# Substitutions in a nanobody against an SCP2 domain-containing protein

The target is an SCP2 domain-containing protein from unclassified Acidobacteriota.

Target sequence: MEAIFKGLCKRFNKGNVKAERTYYFSLGDDEKWVVKLTKEKCTVKKGKTEDADCFFKGSGEMFLEVWNGRHQLGPADFLTGSVKSNNPMLLKDFVAAFRKDKA

Starting nanobody, numbered sequentially rather than by an antibody scheme: QVQLVESGGGLVQAGGSLRLSCAASGFTFSVSLMAWFRRAPGKEREFVAYIFTNVGYTEYTDSVKGRFTISRDHAKNTVSLQMNSLRPEDTAVYYCAKIDISPDSRYRYWGQGTRVTVSA

Co-folded model of the target and the binder:
């Protein structure tokens, strides 16, 4: 997890977002990350926020499966609570905004 | 407290339509995951459709795609299920549900259900 987030902004495809977005990822007790994206800028900070446009709560393993394109979020994830979020469309946009390598 | 009251069930011939409604109260409707489930005779409840009320994002079980539409009305705190091209296998008690999206909770809240019977 930490390696992905610390290297995240190097993978950012500028121009892929239309408005400023704040994302919050809660992947475990010590795995909380805040990512801010604009058209030109990406910032990553370890920590919590209550002011995110979109949050993702789930295991680090689930995040990796979604990040690497091995899992598409669907009803089973949200109905069981294995993933919690307020905005699945923004999660999809987030994943699409970055180039990925194999884990 | 959370209250969910379903209405709009009834008897309809195959190929017909019904519109179910769910009046919601006791929570912040505008940022919620609302769903319809159904229970056919002798079966467990199964997922039909959900909607994230803040953004209108929806998903459907495969057997109802193209026939059913879930929607919400923020002014009335209502979730609806428009059911078209009904088939006998759609016969069930339909339940409105609120799925908790809070990080610290796993609660689901259920209405009492409304019966839909589709005759051949």
């Amino acid at each position: 997890m930490e390696a992905i987030f610390k290297g995240l902004c190097k993978r950012f495809n500028k121009g892929n977002v239309k408005a400023e977005r704040t994302y919050y990822f809660s992947l475990g007790d010590d795995e909380k990350w805040v990512v801010k994206l604009t058209k030109e800028k990406c910032t990553v900070k370890k920590g919590k926020t209550e002011d995110a446009d979109c949050f993702f709560k789930g295991s680090g393993e689930m995040f990796l499966e979604v990040w690497n394109g091995r899992h598409q979020l669907g009803p089973a994830d949200f109905l069981t609570g294995s993933v919690k979020s307020n905005n699945p469309m923004l999660l999809k946009d987030f994943v699409a905004a970055f180039r990925k390598d194999k884990a | 407290q959370v209250q969910l009251v379903e209405s709009g069930g009834g008897l309809v011939q195959a190929g017909g339509s019904l519109r179910l409604s769910c009046a919601a109260s006791g929570f912040t409707f505008s940022v919620s995951l609302m769903a319809w489930f159904r229970r056919a005779p002798g079966k467990e409840r199964e997922f039909v459709a959900y909607i994230f009320t803040n953004v209108g994002y929806t998903e459907y079980t495969d057997s109802v795609k193209g026939r059913f539409t879930i929607s919400r009305d923020h002014a009335k705190n209502t979730v609806s299920l428009q059911m078209n091209s009904l088939r006998p296998e759609d016969t069930a008690v339909y339940y409105c549900a609120k799925i908790d999206i809070s990080p610290d909770s796993r609660y689901r809240y259920w209405g009492q259900g409304t019966r839909v019977t589709v005759s051949a």

All structures and effects described here come from computation, and none has been measured in the laboratory.

Design 1. F52W in CDR2 and P103V in CDR3 of the starting nanobody are together predicted to be strongly deleterious. Binder F52 normally rests against target F78 and P88, while binder P103 lies on target F55 and makes a backbone hydrogen bond to target K57. The variant cannot be placed reliably on the target. An indole may be too bulky at 52, but either substitution could be responsible.

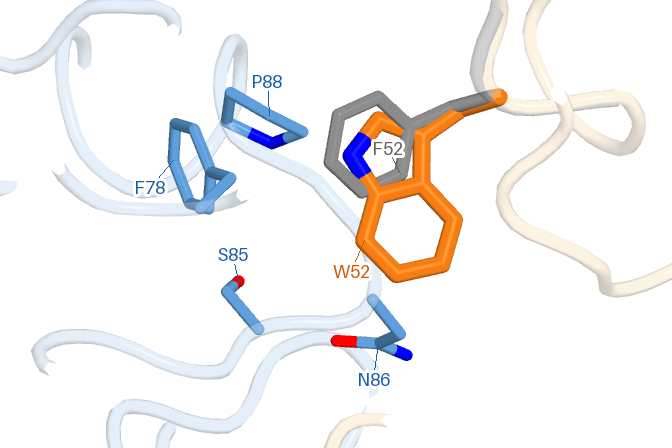
F52W laid onto the earlier pose near target F78, N86 and P88, with the old side chain gray, the new one orange and target residues blue. Each close-up shows one of several predicted models, with close polar atoms joined by dashes; some don't hold up in repeat predictions, and the text doesn't count them.

Design 2. With F52V and D100E, predicted affinity is far lower than for the starting nanobody, still the running best. Binder D100 only grazes target K84, and glutamate keeps its charge. Valine, however, removes the ring that meets target F78 and P88. That looks the likelier cause, although there is no dependable model of the complex to check.

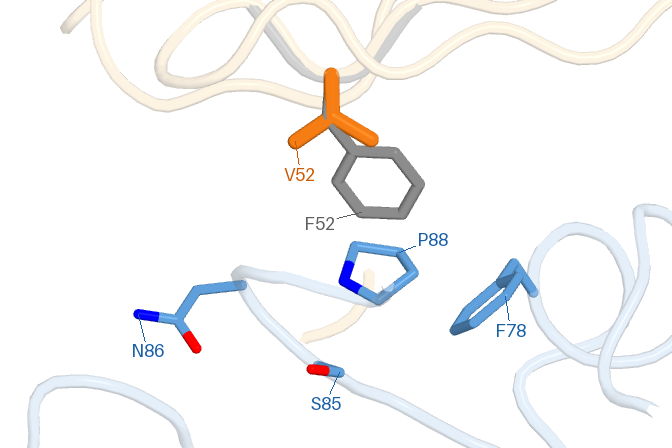
F52V superimposed on the earlier pose, beside target F78, S85, N86 and P88.

Design 3. Pairing F52Y with D100R is also predicted to be strongly deleterious. Tyrosine keeps the ring and adds a hydroxyl near target F78 and P88, while arginine brings a positive charge close to target K84. Either could carry a cost, and without a settled binding mode the two cannot be separated.

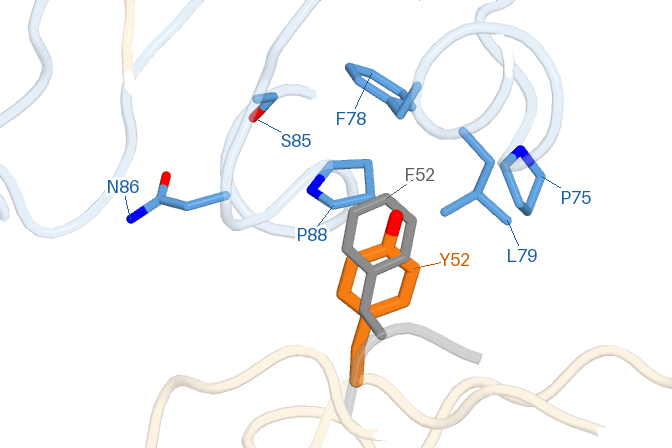
F52Y among target P75, F78, L79 and P88.

Design 4. L33I in CDR1 and R106F in CDR3 give higher predicted affinity, and both are carried forward in a new running best. Binder residue 33 just brushes target F78 before and after. The visible change is at binder 106, where arginine hardly reached target K84 and phenylalanine now lies across target L79, T80, G81 and K84. Binder P103 gains a backbone hydrogen bond to target K84, while binder R108 loses its bond to the target L79 backbone. A neutral ring plausibly suits the leucine and the aliphatic stem of the lysine better than another positive charge does, though L33I may also contribute.

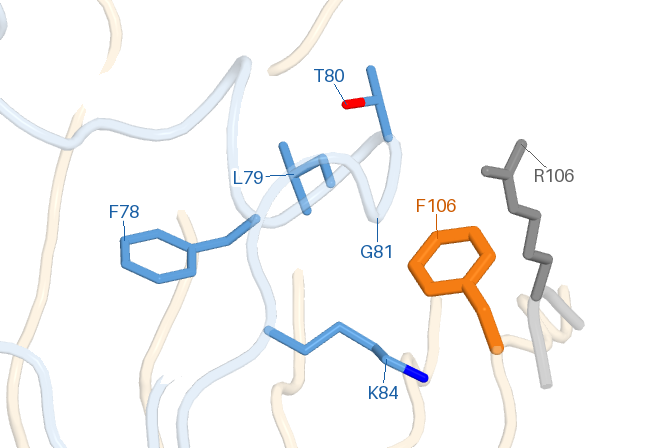
R106F with target L79, T80, G81 and K84.

Design 5. S102W and S105R are predicted to be deleterious relative to the new running best. Both binder positions keep their backbone hydrogen bonds to target K84, and binder P103 even adds packing against target K57, so the contacts do not explain the decline. The larger side chains find no new partners, and the arginine may be poorly placed beside a lysine.

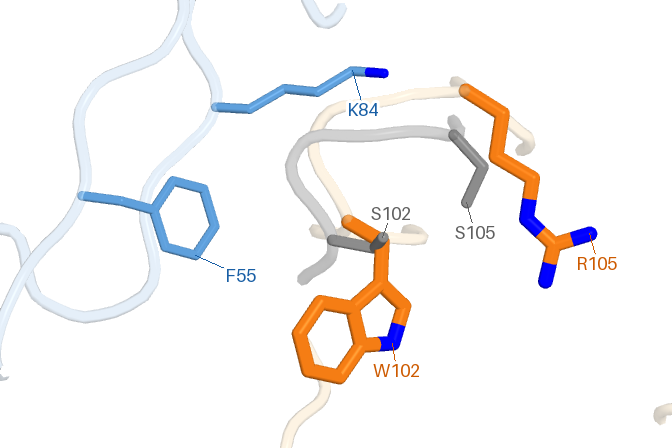
S102W and S105R near target F55 and K84.

Design 6. Predicted affinity is much lower with F52L and F106V. In the running best, binder F52 touches target F78, N86 and P88, and binder F106 covers target L79, T80, G81 and K84. The variant has no trustworthy pose. Both replacements are hydrophobic, which suggests that at least one site also needs the size or flat shape of a ring.

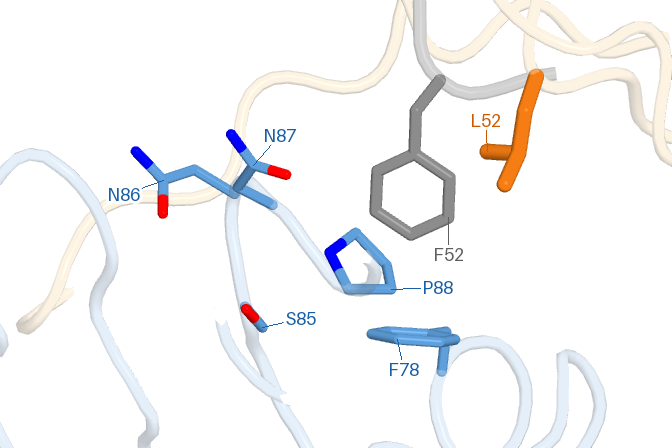
F52L facing target F78, N86 and P88.

Design 7. The combination of F52Y and I101V is predicted to be strongly deleterious. Binder I101 sits against target F55 and N86, and binder F52 also meets target N86, so these modest changes fall on adjoining parts of the surface. They may disturb it jointly, but the modelled complex is too uncertain to show how.

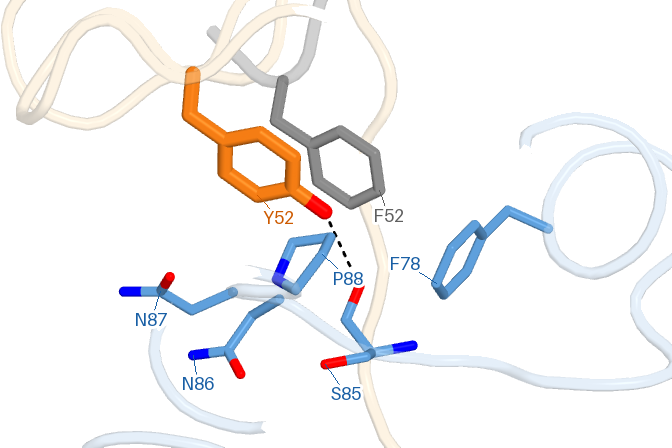
F52Y beside target F78 and the stretch from S85 to P88.

Design 8. Y50W in CDR2 with D104L in CDR3 lowers predicted affinity sharply. Binder Y50 nestles against target P75, F78 and L79, a hydrophobic helical patch, whereas binder D104 has only glancing contact with target K57 and K84. No convincing pose emerges. Tryptophan may crowd the patch, and leucine removes a negative charge near two lysines.

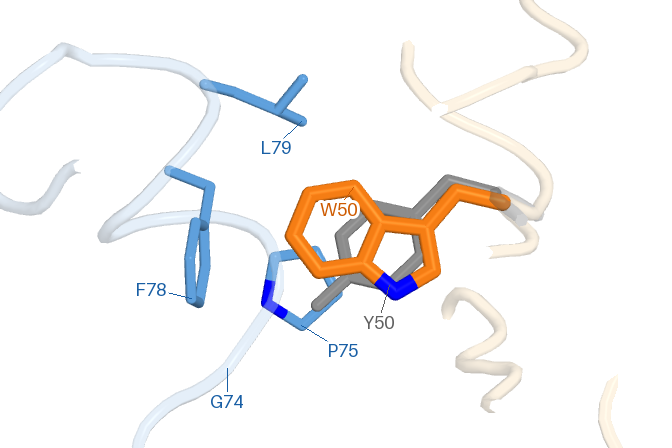
Y50W against target G74, P75, F78 and L79.

Design 9. For Y50N with S102I, predicted affinity is again far lower. Asparagine is small and polar, an unlikely substitute for the ring on target P75, F78 and L79. A branched isoleucine could also distort the backbone through which binder S102 bonds to target K84. Both are inferences, since the variant has no reliable docked position.

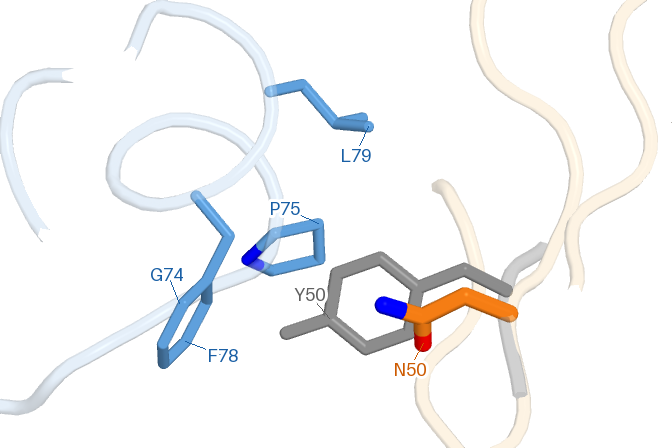
Y50N with target P75, F78 and L79.

Design 10. I33M and S105D together are predicted to be strongly deleterious. Methionine reaches target F78 and L79, where isoleucine made only slight contact with F78, but binder Y50 loses its own packing on that phenylalanine. Binder residue 105 keeps its backbone bond to target K84, binder P103 loses its bond to the same lysine, and binder R108 regains the target L79 backbone. The longer side chain may be competing with binder Y50, or the aspartate may be shifting CDR3.

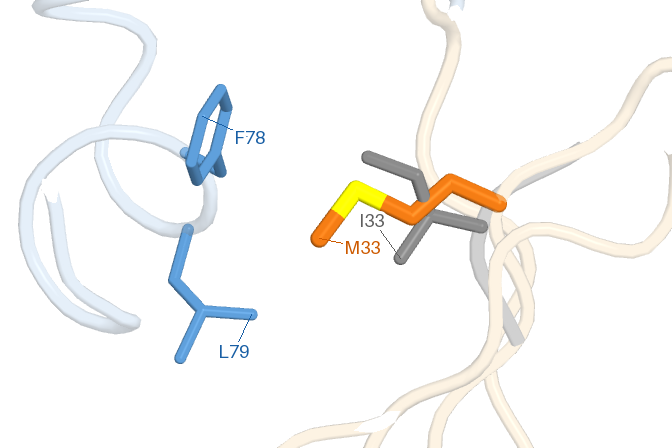
I33M next to target F78 and L79.

Design 11. With D104Q and F106I, predicted affinity falls far below that of the running best. Of the target surface that phenylalanine covered, isoleucine retains only G81, giving up L79, T80 and K84. Glutamine loses both the charge of binder D104 and its faint contact with target K57. Binder R108 recovers its bond to the target L79 backbone, but this does not make up the difference. The shrunken footprint at 106 is a plausible cause, with the lost charge perhaps adding to it.

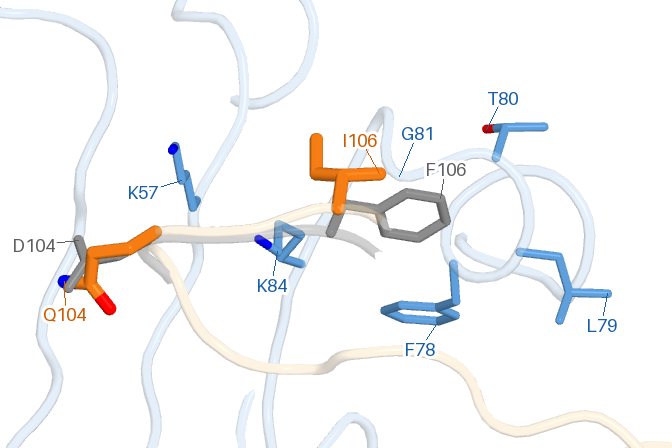
F106I and D104Q with target K57, L79, T80, G81 and K84.

Design 12. S102A with F106Y is predicted to be about neutral, and the running best stands. Tyrosine hydrogen bonds to the target L79 backbone and lies on target T80 and G81, while alanine gives up the backbone bond to target K84. Elsewhere, binder V31 meets target N86, binder D104 forms a salt bridge with target K57, and binder R108 bonds to the target L79 backbone. Against that, binder F37, I101 and P103 lose packing on target L79, N86 and F55, respectively. Gains and losses appear to cancel.

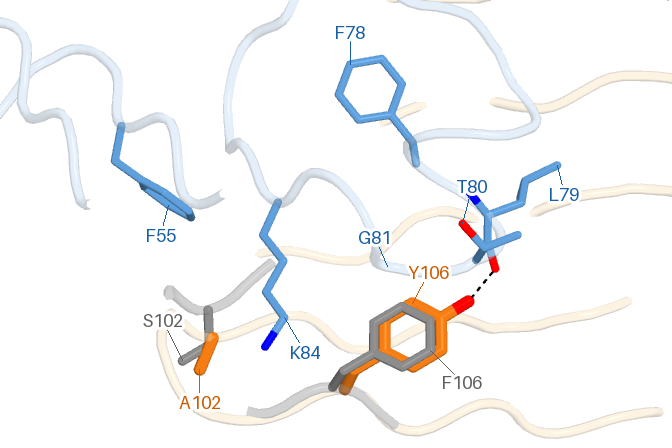
F106Y and S102A near target F55, L79, T80, G81 and K84.

Design 13. F106Y, this time with S105T, is predicted to be deleterious. The tyrosine covers the same target residues as phenylalanine, and both it and binder R108 bond to the target L79 backbone. Threonine preserves the backbone bond to target K84, but binder P103 loses its own. Comparison with design 12 hints that the branched threonine sits poorly in this loop, although neither design isolates a substitution.

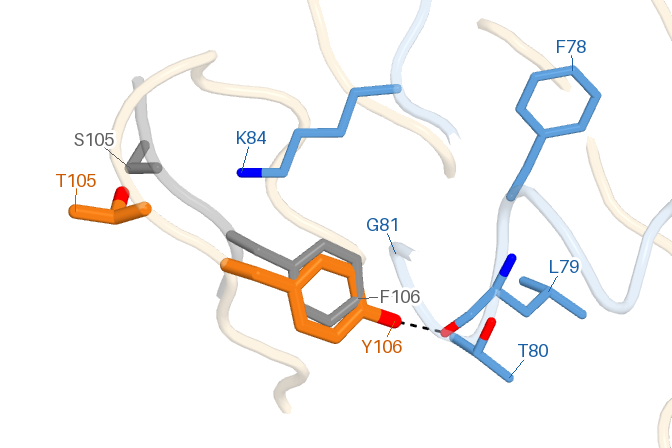
F106Y and S105T alongside target L79, T80, G81 and K84.

Design 14. F29S in CDR1 and I99V in CDR3 are predicted to be beneficial, and both join the running best. Binder residue 29 has no persistent target contact in either form, and valine at 99 still touches target L79. The gains are nearby: binder I33 now packs against target F78 and L79, and binder V31 against target N86. Binder I101 leaves target N86, and binder S105 loses its backbone bond to target K84. The smaller side chains may let CDR1 settle closer to the target, an indirect effect that could come from either substitution.

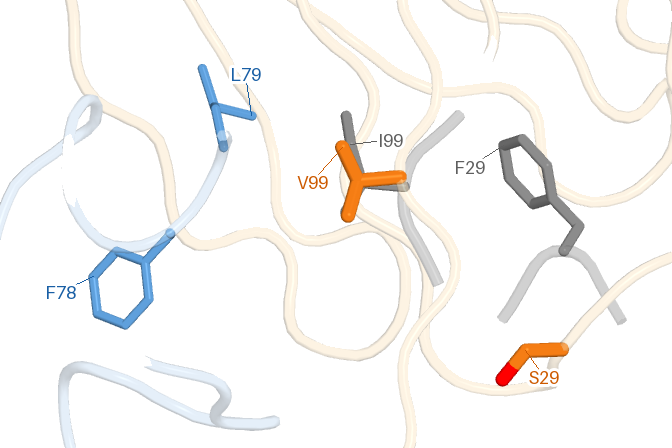
I99V and F29S, with target F78 and L79.

Design 15. Against this running best, F52Y and R108E give lower predicted affinity. Here the complex holds together, and tyrosine keeps the contacts with target F78, N86 and P88, so the hydroxyl can be accommodated in this setting. Binder R108, which bonds to the target L79 backbone in the running best, becomes a glutamate with no lasting contact, and binder I101 slips off target S85. Glutamate cannot donate a hydrogen bond to a backbone carbonyl, which may explain the loss, though the tyrosine could share the cost.

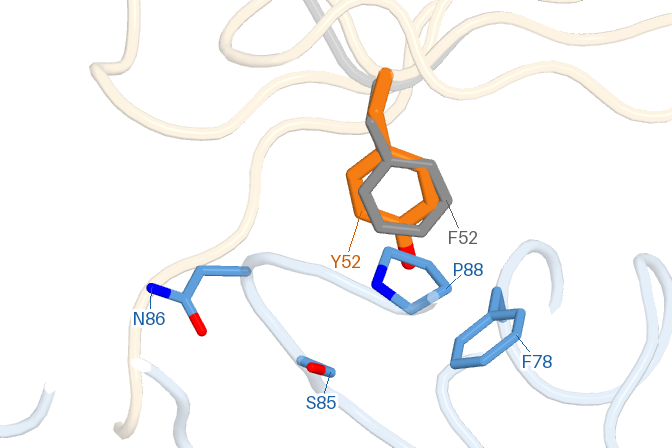
F52Y surrounded by target F78, S85, N86 and P88.

Design 16. F52I and D104L are predicted to be strongly deleterious. In the running best, binder D104 forms a salt bridge with target K57, which leucine cannot make. Isoleucine meanwhile puts a branched side chain where a flat ring met target F78, N86 and P88. The variant's placement is unresolved, and both losses may matter.

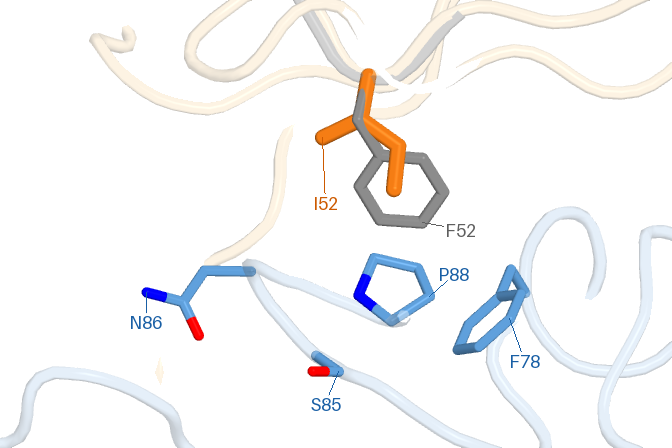
F52I laid onto the earlier pose, near target F78, N86 and P88.

Design 17. Combining F52L with S102W leaves predicted affinity much lower. Binder S102 now only skims target F55 and K84, and no credible complex is obtained for the variant. Because S102W was compatible with a defined pose in design 5, suspicion falls mainly on losing the ring at binder 52, although the background differs.

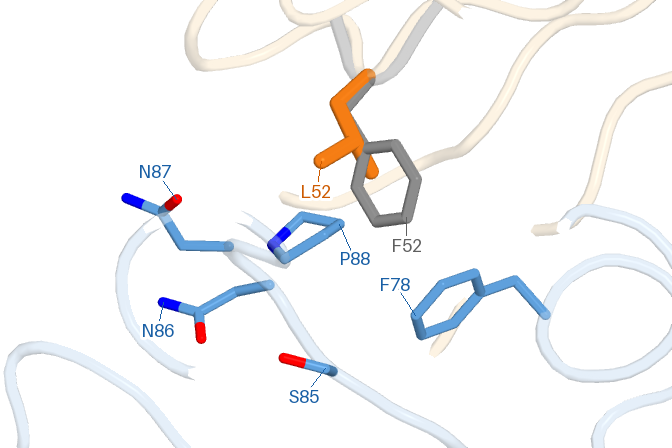
F52L overlaid on the earlier pose, with target F78, N86, N87 and P88.

Design 18. F52L and N54D, both in CDR2, are predicted to be strongly deleterious. Binder N54 hydrogen bonds to the backbone of target N86, a residue that binder F52 also touches. If the amide is the donor, aspartate cannot replace it. As in the other designs with leucine at 52, the binding mode is undefined, so the separate cost of N54D is unknown.

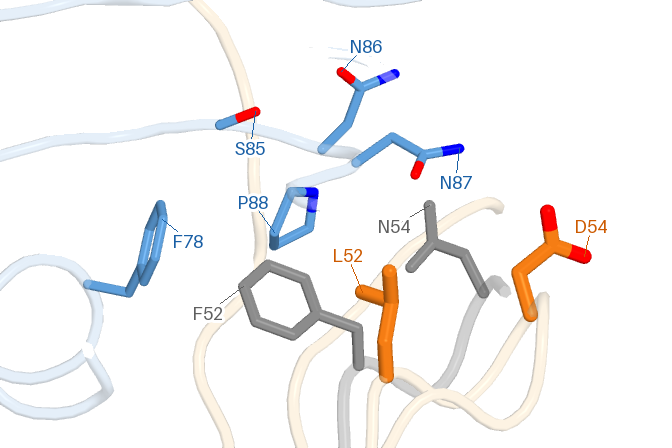
F52L and N54D beside target F78 and residues S85 to P88.

Design 19. With I101L and P103V in CDR3, predicted affinity is higher, and this becomes the running best. Leucine keeps the contact with target F55 but gives up target K84 and S85. Valine retains proline's packing on target Y24 and F55 and its backbone bond to target K84, and trades the backbone bond to target K57 for packing against that residue. Releasing the proline constraint may let the loop fit these strand residues more comfortably, though the substitutions are not tested apart. The result also points toward F52W as the likelier problem in design 1, which shared P103V.

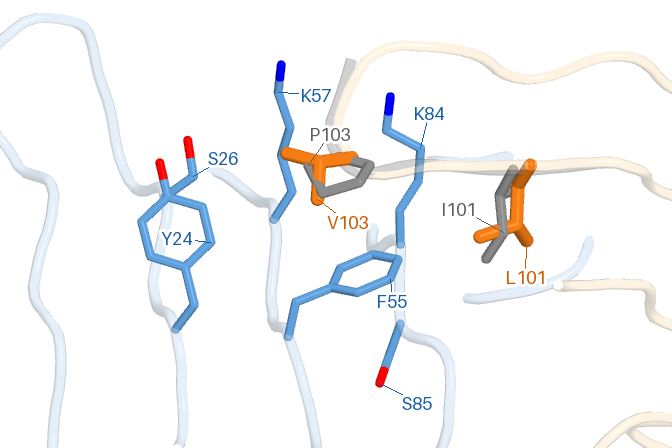
P103V and I101L with target Y24, F55, K57, K84 and S85.

Design 19 is the best overall, with predicted affinity far higher than that of the starting nanobody. It carries F29S, L33I, I99V, I101L, P103V and R106F, and its interface is modelled with confidence.

Final sequence: QVQLVESGGGLVQAGGSLRLSCAASGFTSSVSIMAWFRRAPGKEREFVAYIFTNVGYTEYTDSVKGRFTISRDHAKNTVSLQMNSLRPEDTAVYYCAKVDLSVDSFYRYWGQGTRVTVSA

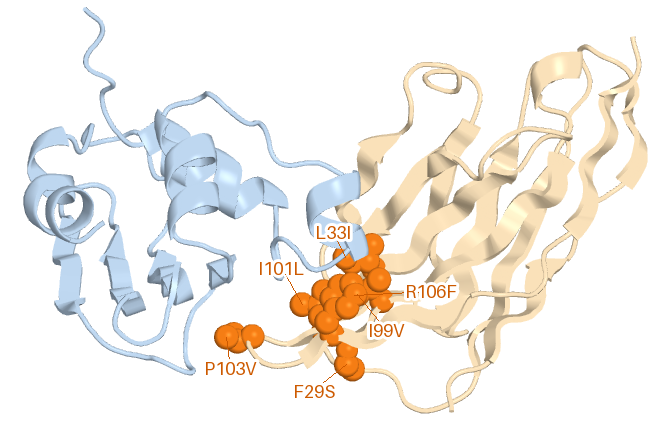
The final complex, with the target pale blue, the binder pale orange and the side chains that differ from the start as orange spheres.

The predictions favor a binder that surrounds the helical patch of target P75, F78 and L79 with hydrophobic side chains. Binder F37, F47 and Y50 supply rings there, with I33 and A35 filling in beside them. Phenylalanine is favored at binder 52, bridging target F78, N86 and P88. Every design that replaces it has lower predicted affinity, though always with a second substitution present. Nearby, binder N54 bonds to the target N86 backbone, and binder Y57 covers target P88 and M89 while bonding to target K92.

In CDR3, the predictions favor an aromatic ring at binder 106 over target L79, T80, G81 and K84, and aliphatic side chains at binder 101 and 103 against target F55. The best model also has an acid at binder 104 for target K57, a hydrogen bond donor at binder 108 for the target L79 backbone, and a backbone bond from binder 103 to target K84. As far as paired substitutions can tell, it is best to avoid resizing the rings at binder 50 and 52, making 106 aliphatic, lengthening 33, enlarging the serines at 102 and 105, or removing the negative charge at 104 or the positive charge at 108.